The target is a dienelactone hydrolase family protein from Nocardiaceae.

Target sequence: MTTPLTTVPAEGAVRGGIVVLQEAFGITDHIVDVCNRFAAAGWTAVAPHLFHRKGDPILAYDDLETALRLVHSLVGTELDEDVDAALASLASAGIEAQNTAVVGYCMGGSVAFHTAVRRSLGAAITYYGGGITNGRFGYPAMVDEVAELQTPWLGHFGDIDKGIPVDQVEALRAATDSTRTDTAIDRYATADHGFNCNDRPAVFNEAASALAWTRTFDWMEGHRPQQ

Starting nanobody (VHH), numbered sequentially along the chain: DVQLVESGGGLVNPGGSLRLSCAASGRTLSEYPTGWFRQAPGKEREFVVAILPGDITLDAVSLEGRFTISRDNAKNTVYLQINSLRPEDTAVYYCASADYDPWWFYDDPNEYDYWGQGTLVTVSS

This is the structural model for those sequences.
């Protein structure tokens, strides 16, 4: 089956492309807004529909039971196929791999890290993606893959995220000594899981979100080939 | 110091029902994930059902909804209700508690940090 893609072309001169990987609720208005913000900054954004094999639902944020069951059903090799379809779409539009980034949120953050391991791109960014000390979706734990990173990787993690303890984040930081690939990890003392999602007032953290956006754009631009 | 003690196991006829208890000390169970697992003779430990913070419950689909978890916060106790018992439900049943939310790995015993000693359920054949 062909992976459905949501594509938002870059505004103005094309700086590059970015694959945007969803959280556990589908291609929500928030994920589309993320795509729009990258596009407004000159990055053609492509979001593969990671739930397309399960009816491509968009879930209410309080439907946690359905979201958890759906995410638990995901298979890493199928997720990789979907990411590769998004990457192929950017390549077909003439965007070279070194001008391509991947960013992911929650479950998508875990997939973005694994994509940085298996692909050589300009940049990869994880927002609150688990799987640091235990693998997810059939992927190895991040600490076991970091030596194999092929793409410069930036992680954003909230300190009050009960699903991603600070000691796991610091273990990942320590493990980055094993790679020559550029890495950085930013921690946000008052931020919870989902802190970038302005459609979720209970977890949205305006200060952390604003700083993470700035760091993400700086990371992407800093790893573009220069002329 | 976290201690989990299962009770309520025993011999039961097919088609019957049984309620297991998991009493905790050293931890307030409403603040942490709690899971039930079982191990039949000669088999790997298998996920039955979990309750996560926020009272989200998640069960093994293969068990056809016959296993229900609940929690009594006043008693700091989690229960497993087992209905329509079958001989293949014969196993030692374990309660487990995790230090942090396993999220979509709620069925992986490696995500759980504290375990009870188990209670035996025998369904006569």
């Amino acid at each position: 089956m062909t992976t459905p893609l949501t594509t938002v072309p870059a505004e103005g001169a094309v700086r590059g492309g970015i694959v945007v990987l969803q959280e556990a609720f589908g291609i929500t208005d928030h994920i589309v807004d993320v795509c729009n913000r990258f596009a407004a900054a000159g990055w053609t954004a492509v979001a593969p529909h990671l739930f397309h094999r399960k009816g491509d639902p968009i879930l209410a944020y309080d439907d946690l039971e359905t979201a958890l069951r759906l995410v638990h059903s995901l298979v890493g090799t199928e997720l990789d196929e979907d990411v590769d379809a998004a990457l192929a779409s950017l390549a077909s539009a003439g965007i070279e791999a070194q001008n391509t980034a991947v960013v992911g949120y929650c479950m998508g953050g875990s997939v973005a890290f694994h994509t940085a391991v298996r692909r050589s791109l300009g940049a990869a960014i994880t927002y609150y993606g688990g799987g640091i000390t235990n693998g997810r979706f059939g992927y190895p734990a991040m600490v076991d893959e970091v030596a194999e990173l092929q793409t410069p990787w930036l992680g954003h993690f909230g300190d009050i995220d009960k699903g991603i303890p600070v000691d796991q984040v610091e273990a990942l930081r320590a493990a980055t000594d094993s790679t020559r690939t550029d890495t950085a990890i930013d921690r946000y003392a008052t931020a919870d899981h989902g802190f970038n999602c302005n459609d979720r007032p209970a977890v949205f953290n305006e200060a952390a979100s604003a700083l993470a956006w700035t760091r993400t754009f700086d990371w992407m631009e800093g790893h573009r080939p220069q002329q | 110091d976290v201690q989990l003690v299962e009770s309520g196991g025993g011999l039961v006829n097919p088609g019957g029902s049984l309620r297991l208890s998991c009493a905790a000390s050293g931890r307030t169970l409403s603040e942490y994930p709690t899971g039930w697992f079982r191990q039949a003779p000669g088999k790997e430990r298998e996920f039955v059902v979990a309750i996560l913070p926020g009272d989200i419950t998640l069960d093994a689909v293969s068990l056809e909804g016959r296993f229900t978890i609940s929690r009594d916060n006043a008693k700091n106790t989690v229960y497993l209700q087992i209905n329509s018992l079958r001989p293949e439900d014969t196993a030692v049943y374990y309660c487990a508690s995790a230090d942090y939310d396993p999220w979509w790995f709620y069925d992986d015993p490696n995500e759980y940090d504290y375990w009870g000693q188990g209670t035996l359920v025998t369904v006569s054949s």

All structures and binding effects described here are computed rather than measured, and they may be mistaken.

## Design 1: Y100S

With Y100S in place, the binder is predicted to underperform the starting design. Y100 lies in the binder's CDR3 and rests against P165, in a loop of the target. Aromatic rings pair well with proline, whose ring offers them a compact, largely nonpolar surface. Serine keeps a hydroxyl but has neither the ring nor the reach of tyrosine. The variant cannot be placed reliably on the target, so the loss of the proline contact is a plausible explanation only. The starting design remains the current lead.

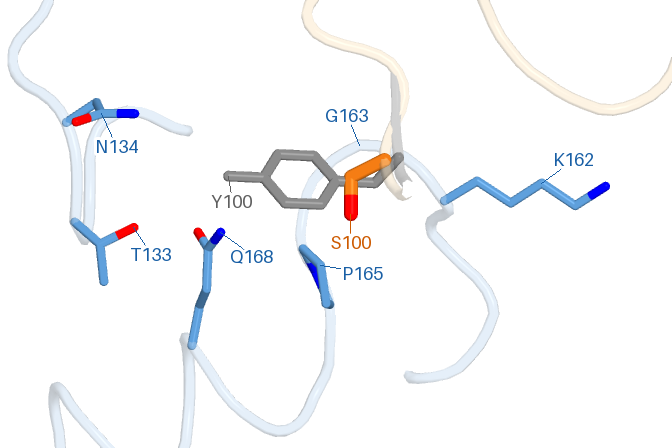
Y100S laid onto the earlier design's pose near target K162, G163 and P165, with the old side chain in gray, the new one in orange and target residues in blue. Each close-up shows one of several predicted models, with close polar atoms joined by dashes; the text counts only contacts that most of the models share.

## Design 2: Y100K

Y100K is flagged as a possible loss of affinity in the prediction. Lysine is long enough to span the space tyrosine occupies, but it is flexible and positively charged, and it presents no flat face to target P165. Again no dependable binding pose emerges. Length alone does not seem to replace the ring, and the mutation is dropped.

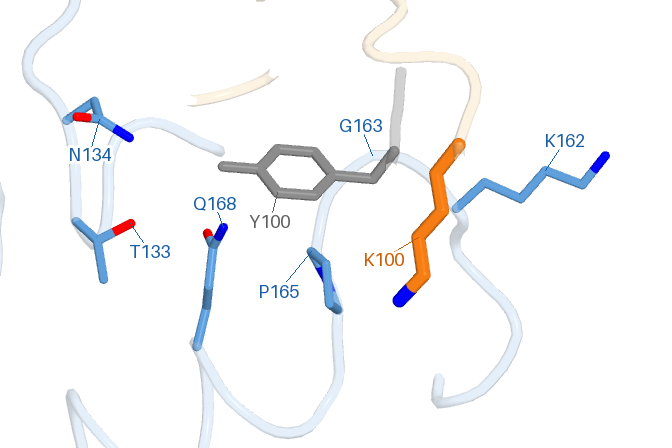
Y100K with the surrounding target residues, including N134, K162 and P165.

## Design 3: D55Y

For D55Y, the prediction is that binding stays about level with the current lead. Neither the original aspartate nor the tyrosine at this CDR2 position keeps a lasting contact with the target. Exchanging a small acid for a large aromatic residue probably matters little because neither has a partner. The current lead keeps D55.

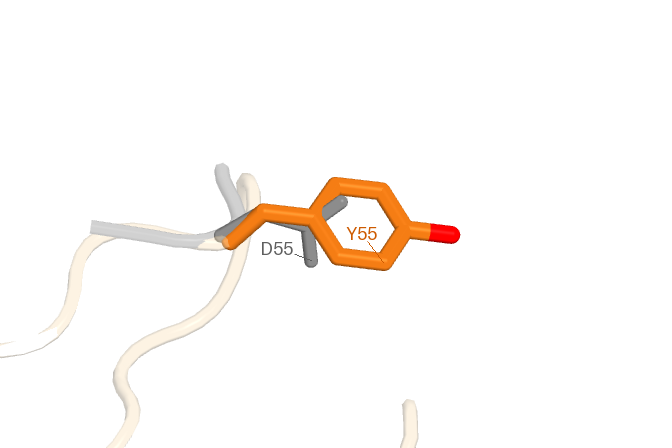
D55Y in the binder, with no target residue close enough to be drawn.

## Design 4: I56R

With I56R in place, the binder is expected to fall behind the current lead. I56, also in CDR2, lies against L64 and E65 in a helical part of the target. An arginine might in principle pair with the glutamate, but the variant yields no trustworthy pose in which to find such a salt bridge. The branched hydrocarbon of isoleucine probably suits L64 and the nonpolar stem of E65 better than a long, charged side chain does. I56 is retained.

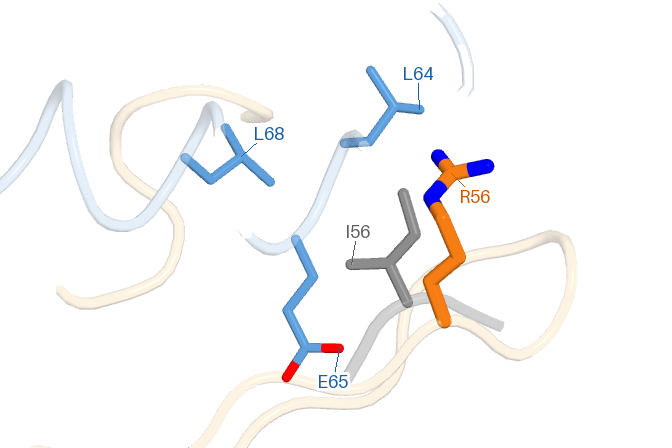
I56R beside target L64, E65 and L68.

## Design 5: Y100G

The prediction for Y100G points to a loss of affinity. Glycine removes the side chain that meets target P165 and gives the CDR3 backbone more freedom. As with serine and lysine, the binder's position on the target becomes uncertain. What these substitutions share is the absence of a ring, which suggests that the ring helps to seat the loop. The current lead is unchanged.

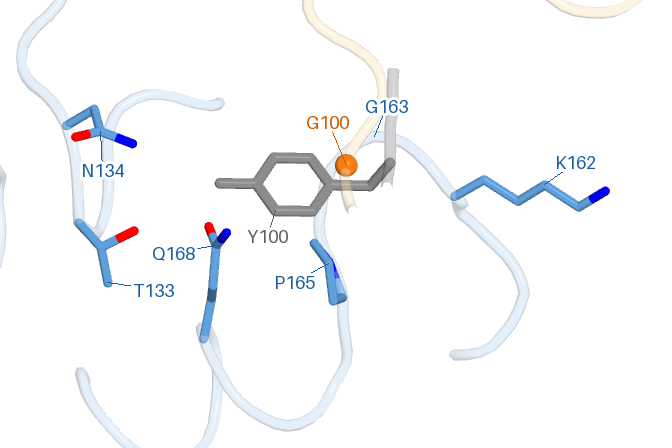
Y100G near target K162, G163 and P165.

## Design 6: F105K

For F105K, computed binding is up relative to the current lead. The CDR3 phenylalanine lies against G135 and R136 in a target loop, whereas the lysine donates a hydrogen bond to the backbone of G135. Nearby, binder Y106 gains a contact with target L68, and binder W104 loses its own contact with that leucine.

Exposed backbone carbonyls are good partners for a lysine amino group and cannot be satisfied by a phenyl ring. The new bond may therefore account for the gain, despite the positive charge of R136 close by, although the neighbouring rearrangement could also contribute. The F105K design becomes the current lead.

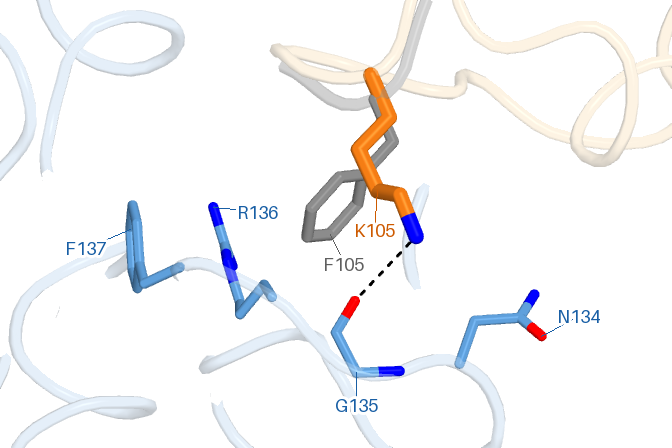
F105K beside the target loop comprising N134, G135, R136 and F137.

## Design 7: Y100H

With Y100H added, the binder is predicted to roughly match the current lead. Histidine preserves the contact that tyrosine makes with target P165. It is smaller and more polar, but it is still flat and aromatic. Set beside the serine, lysine and glycine variants, which were made before F105K, this result suggests that the ring matters more than the tyrosine hydroxyl. With no clear advantage to histidine, Y100 stays.

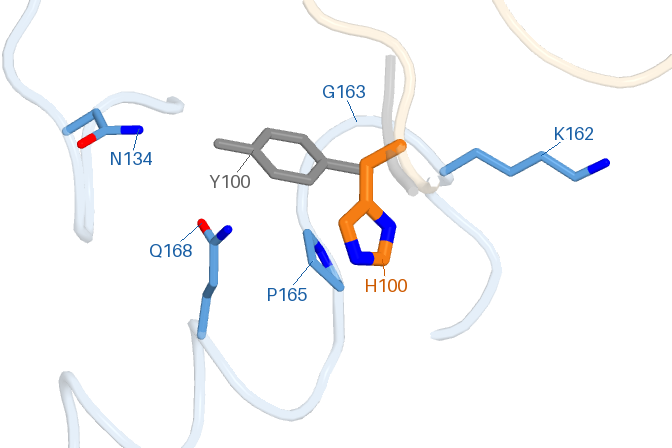
Y100H with target P165 and the nearby K162, G163 and Q168.

## Design 8: P53L

P53L registers as a large predicted gain in affinity. The CDR2 proline has no persistent contact with the target, but leucine extends to K162 in a target loop. Although lysine ends in a charge, its methylene chain is a suitable surface for a hydrophobic neighbour. In CDR3, binder W104 recovers its contact with target L68, and binder D108 forms a hydrogen bond to target N134.

The improvement may thus combine a new nonpolar contact with a better seating of the whole binder, perhaps helped by lifting proline's constraint on the backbone. These contributions cannot be separated. The current lead now carries P53L+F105K.

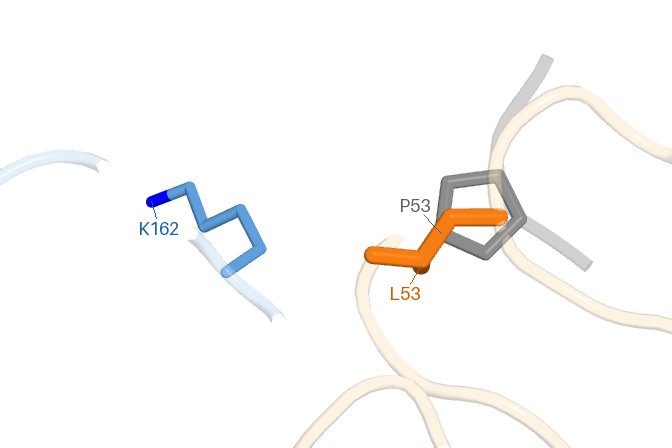
P53L beside target K162.

## Design 9: W104D

For W104D, the modelled outcome is stronger binding than the current lead. The CDR3 tryptophan touches a broad patch of the target, made up of L68, V71, H72, C106, M107, R136 and F137. Aspartate keeps only the contacts with V71 and H72, while turning the interaction with R136 into a salt bridge. Binder K105 also loses a contact with R136.

Removing a large aromatic residue from such a patch would ordinarily be expected to cost affinity. Here, pairing the arginine with a carboxylate appears to be worth more than the surface given up, so the extent of a residue's contacts can be a poor guide to its value. The mutation is carried forward, making P53L+W104D+F105K the current lead.

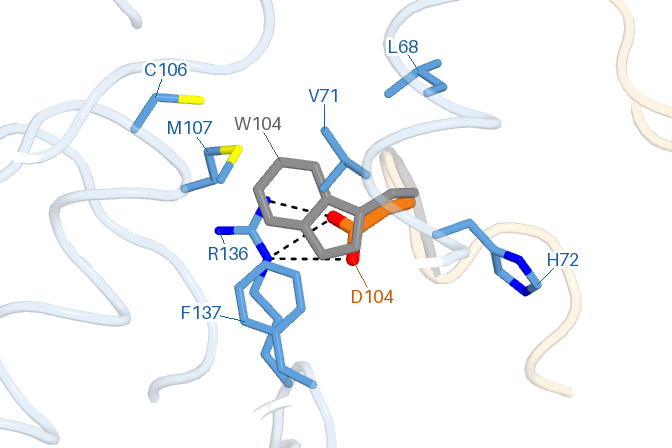
W104D among target L68, V71, H72, C106, M107, R136 and F137.

## Design 10: D107Y

With D107Y in place, the binder is predicted to fall far short of the current lead. D107, in CDR3, both touches target H72 and forms a hydrogen bond with it. Tyrosine still lies against the histidine, but the bond is gone. A short carboxylate seems well placed to engage the imidazole, whereas the tyrosine hydroxyl, at the far end of a bulky ring, does not take over that role. D107 is kept.

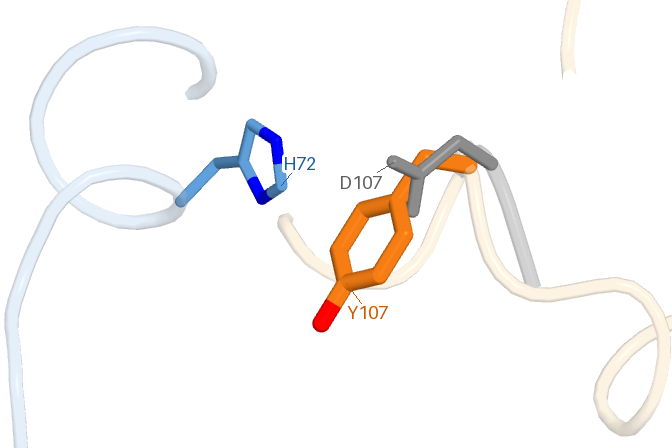
D107Y beside target H72.

## Design 11: L58F

L58F is marked by a predicted drop in affinity. L58, in CDR2, sits against E65, L68 and R69 on the target helix, and phenylalanine touches the same residues. However, the neighbouring binder residue D59 loses its backbone hydrogen bond to R69. Binder W103 gains contacts with target G163 and I164, which apparently do not compensate. The larger, more rigid ring may shift CDR2 slightly against the helix, and the current lead retains leucine.

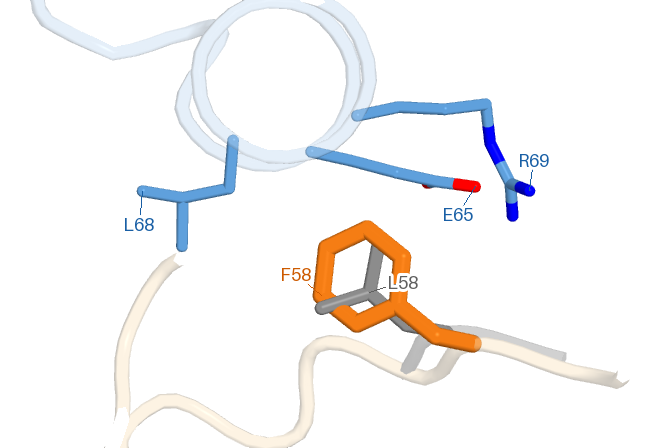
L58F against target E65, L68 and R69.

## Design 12: D104G

For D104G, predicted binding is sharply down. Glycine can supply neither the salt bridge to target R136 nor the side-chain contacts with V71 and H72, and the variant has no well-defined pose. This argues against the idea that W104D helps simply by removing bulk. Both tryptophan and aspartate engage the target here, while glycine presumably leaves a gap and loosens CDR3. D104 stays in the current lead.

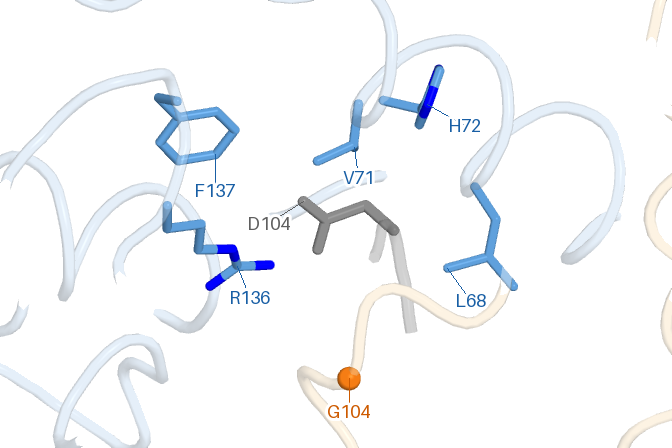
D104G laid onto the earlier design's pose, near target V71, H72 and R136.

## Design 13: N110R

With N110R in place, the binder is expected to perform about as well as the current lead. The CDR3 asparagine only grazes target N134, whereas arginine lies against it and forms a hydrogen bond. The added contact does not translate into a predicted gain. Possibly a bond at the edge of the interface only offsets the cost of ordering a flexible side chain and displacing water. The mutation is not adopted.

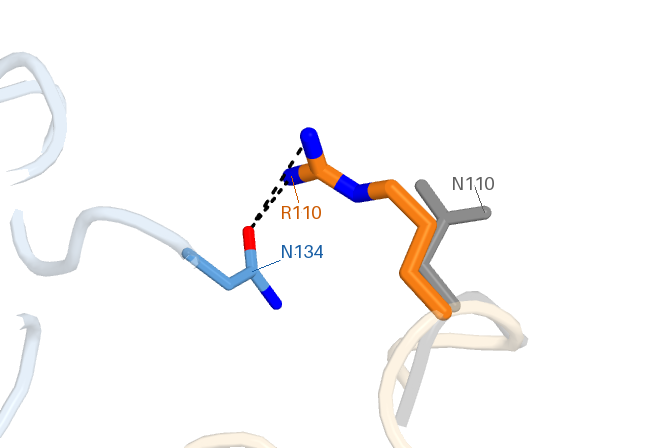
N110R beside target N134.

## Design 14: Y106L

The prediction flags Y106L as a large loss of affinity. Binder Y106, in CDR3, lies against target L68 and H72, which the shorter leucine scarcely reaches. The effects spread across the interface: binder D59 loses its backbone hydrogen bond to target R69, binder W103 its contact with target H193, and binder D108 its hydrogen bond to target N134. Binder E111 does gain a contact with N134.

The broad tyrosine ring probably braces CDR3 against the helix and so helps to position other residues. Hydrophobic character alone seems insufficient, and Y106 is retained.

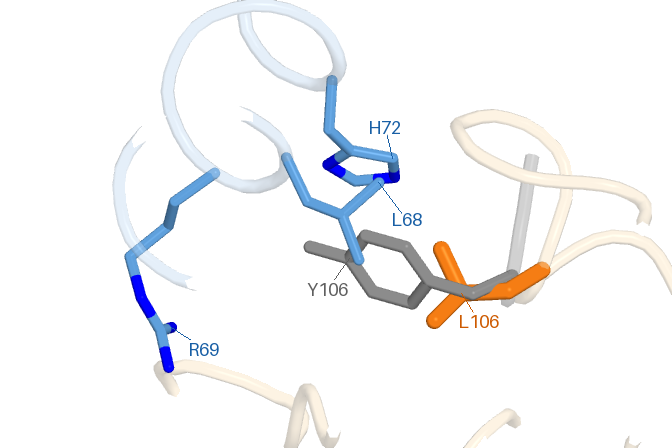
Y106L near target L68, R69 and H72.

## Design 15: L58H

For L58H, computed binding is far below that of the current lead. Histidine keeps the leucine's contacts with target E65, L68 and R69 and adds a hydrogen bond to R69. As with phenylalanine, however, binder D59 loses its backbone hydrogen bond to that arginine. A flat ring again seems to fit poorly, and placing a polar one against L68 may add to the penalty. The current lead is unchanged.

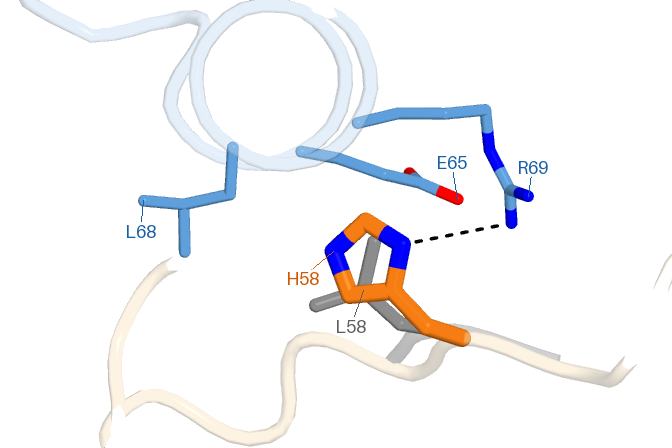
L58H against target E65, L68 and R69.

## Design 16: L58Y

With L58Y in place, the binder is predicted to underperform the current lead by a wide margin. Tyrosine still touches target E65, L68 and R69, and it forms hydrogen bonds to the backbone of L64 and E65. At the same time, binder L53 loses its contact with target K162.

Each ring tried at position 58 preserves the local contacts but costs another CDR2 interaction, which suggests that the loop moves to accommodate it. The polar rings fare worst despite their new hydrogen bonds, consistent with a site that prefers an aliphatic side chain. L58 is kept.

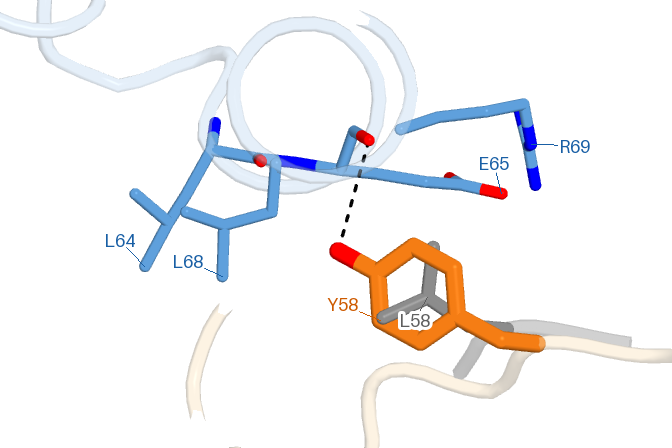
L58Y against target L64, E65, L68 and R69.

## What the predictions favor

The best design overall is P53L+W104D+F105K. It is predicted to bind far better than the starting nanobody, and its interface is modelled with confidence.

Final sequence: DVQLVESGGGLVNPGGSLRLSCAASGRTLSEYPTGWFRQAPGKEREFVVAILLGDITLDAVSLEGRFTISRDNAKNTVYLQINSLRPEDTAVYYCASADYDPWDKYDDPNEYDYWGQGTLVTVSS

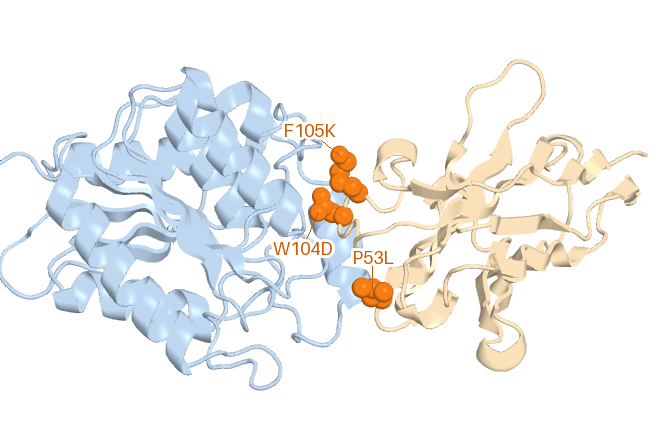
The whole final complex, with the target in pale blue, the binder in pale orange and the side chains that differ from the start as orange spheres.

Along the target's helical surface from L64 to H72, the predictions favor aliphatic residues at binder positions 56 and 58, where isoleucine and leucine cover L64, E65, L68 and R69 while binder D59 pairs with R69. The same surface suits a broad aromatic ring at binder position 106, against L68 and H72, and a short hydrogen-bonding acid at 107, directed at H72.

On the target loop from N134 to R136, the preferred partners are polar: aspartate at binder position 104 for R136, and lysine at 105 for the G135 backbone. Binder D108 and E111 also form hydrogen bonds to N134, though neither is tested by mutation. The target loop from K162 to P165 favors leucine at binder position 53, against K162, and a tyrosine or histidine ring at 100, against P165. The backbone bond from binder D101 to target K162 and the contacts of binder W103 with target L68 and H193 complete the modelled interface, and are likewise untested.

The substitutions tried at binder positions 55 and 110 make little predicted difference. The predictions argue against arginine at 56, aromatic rings at 58, removal of the ring at 100 or 106, glycine at 104 and tyrosine at 107. They also caution against pursuing a new hydrogen bond at the expense of contacts the binder already makes.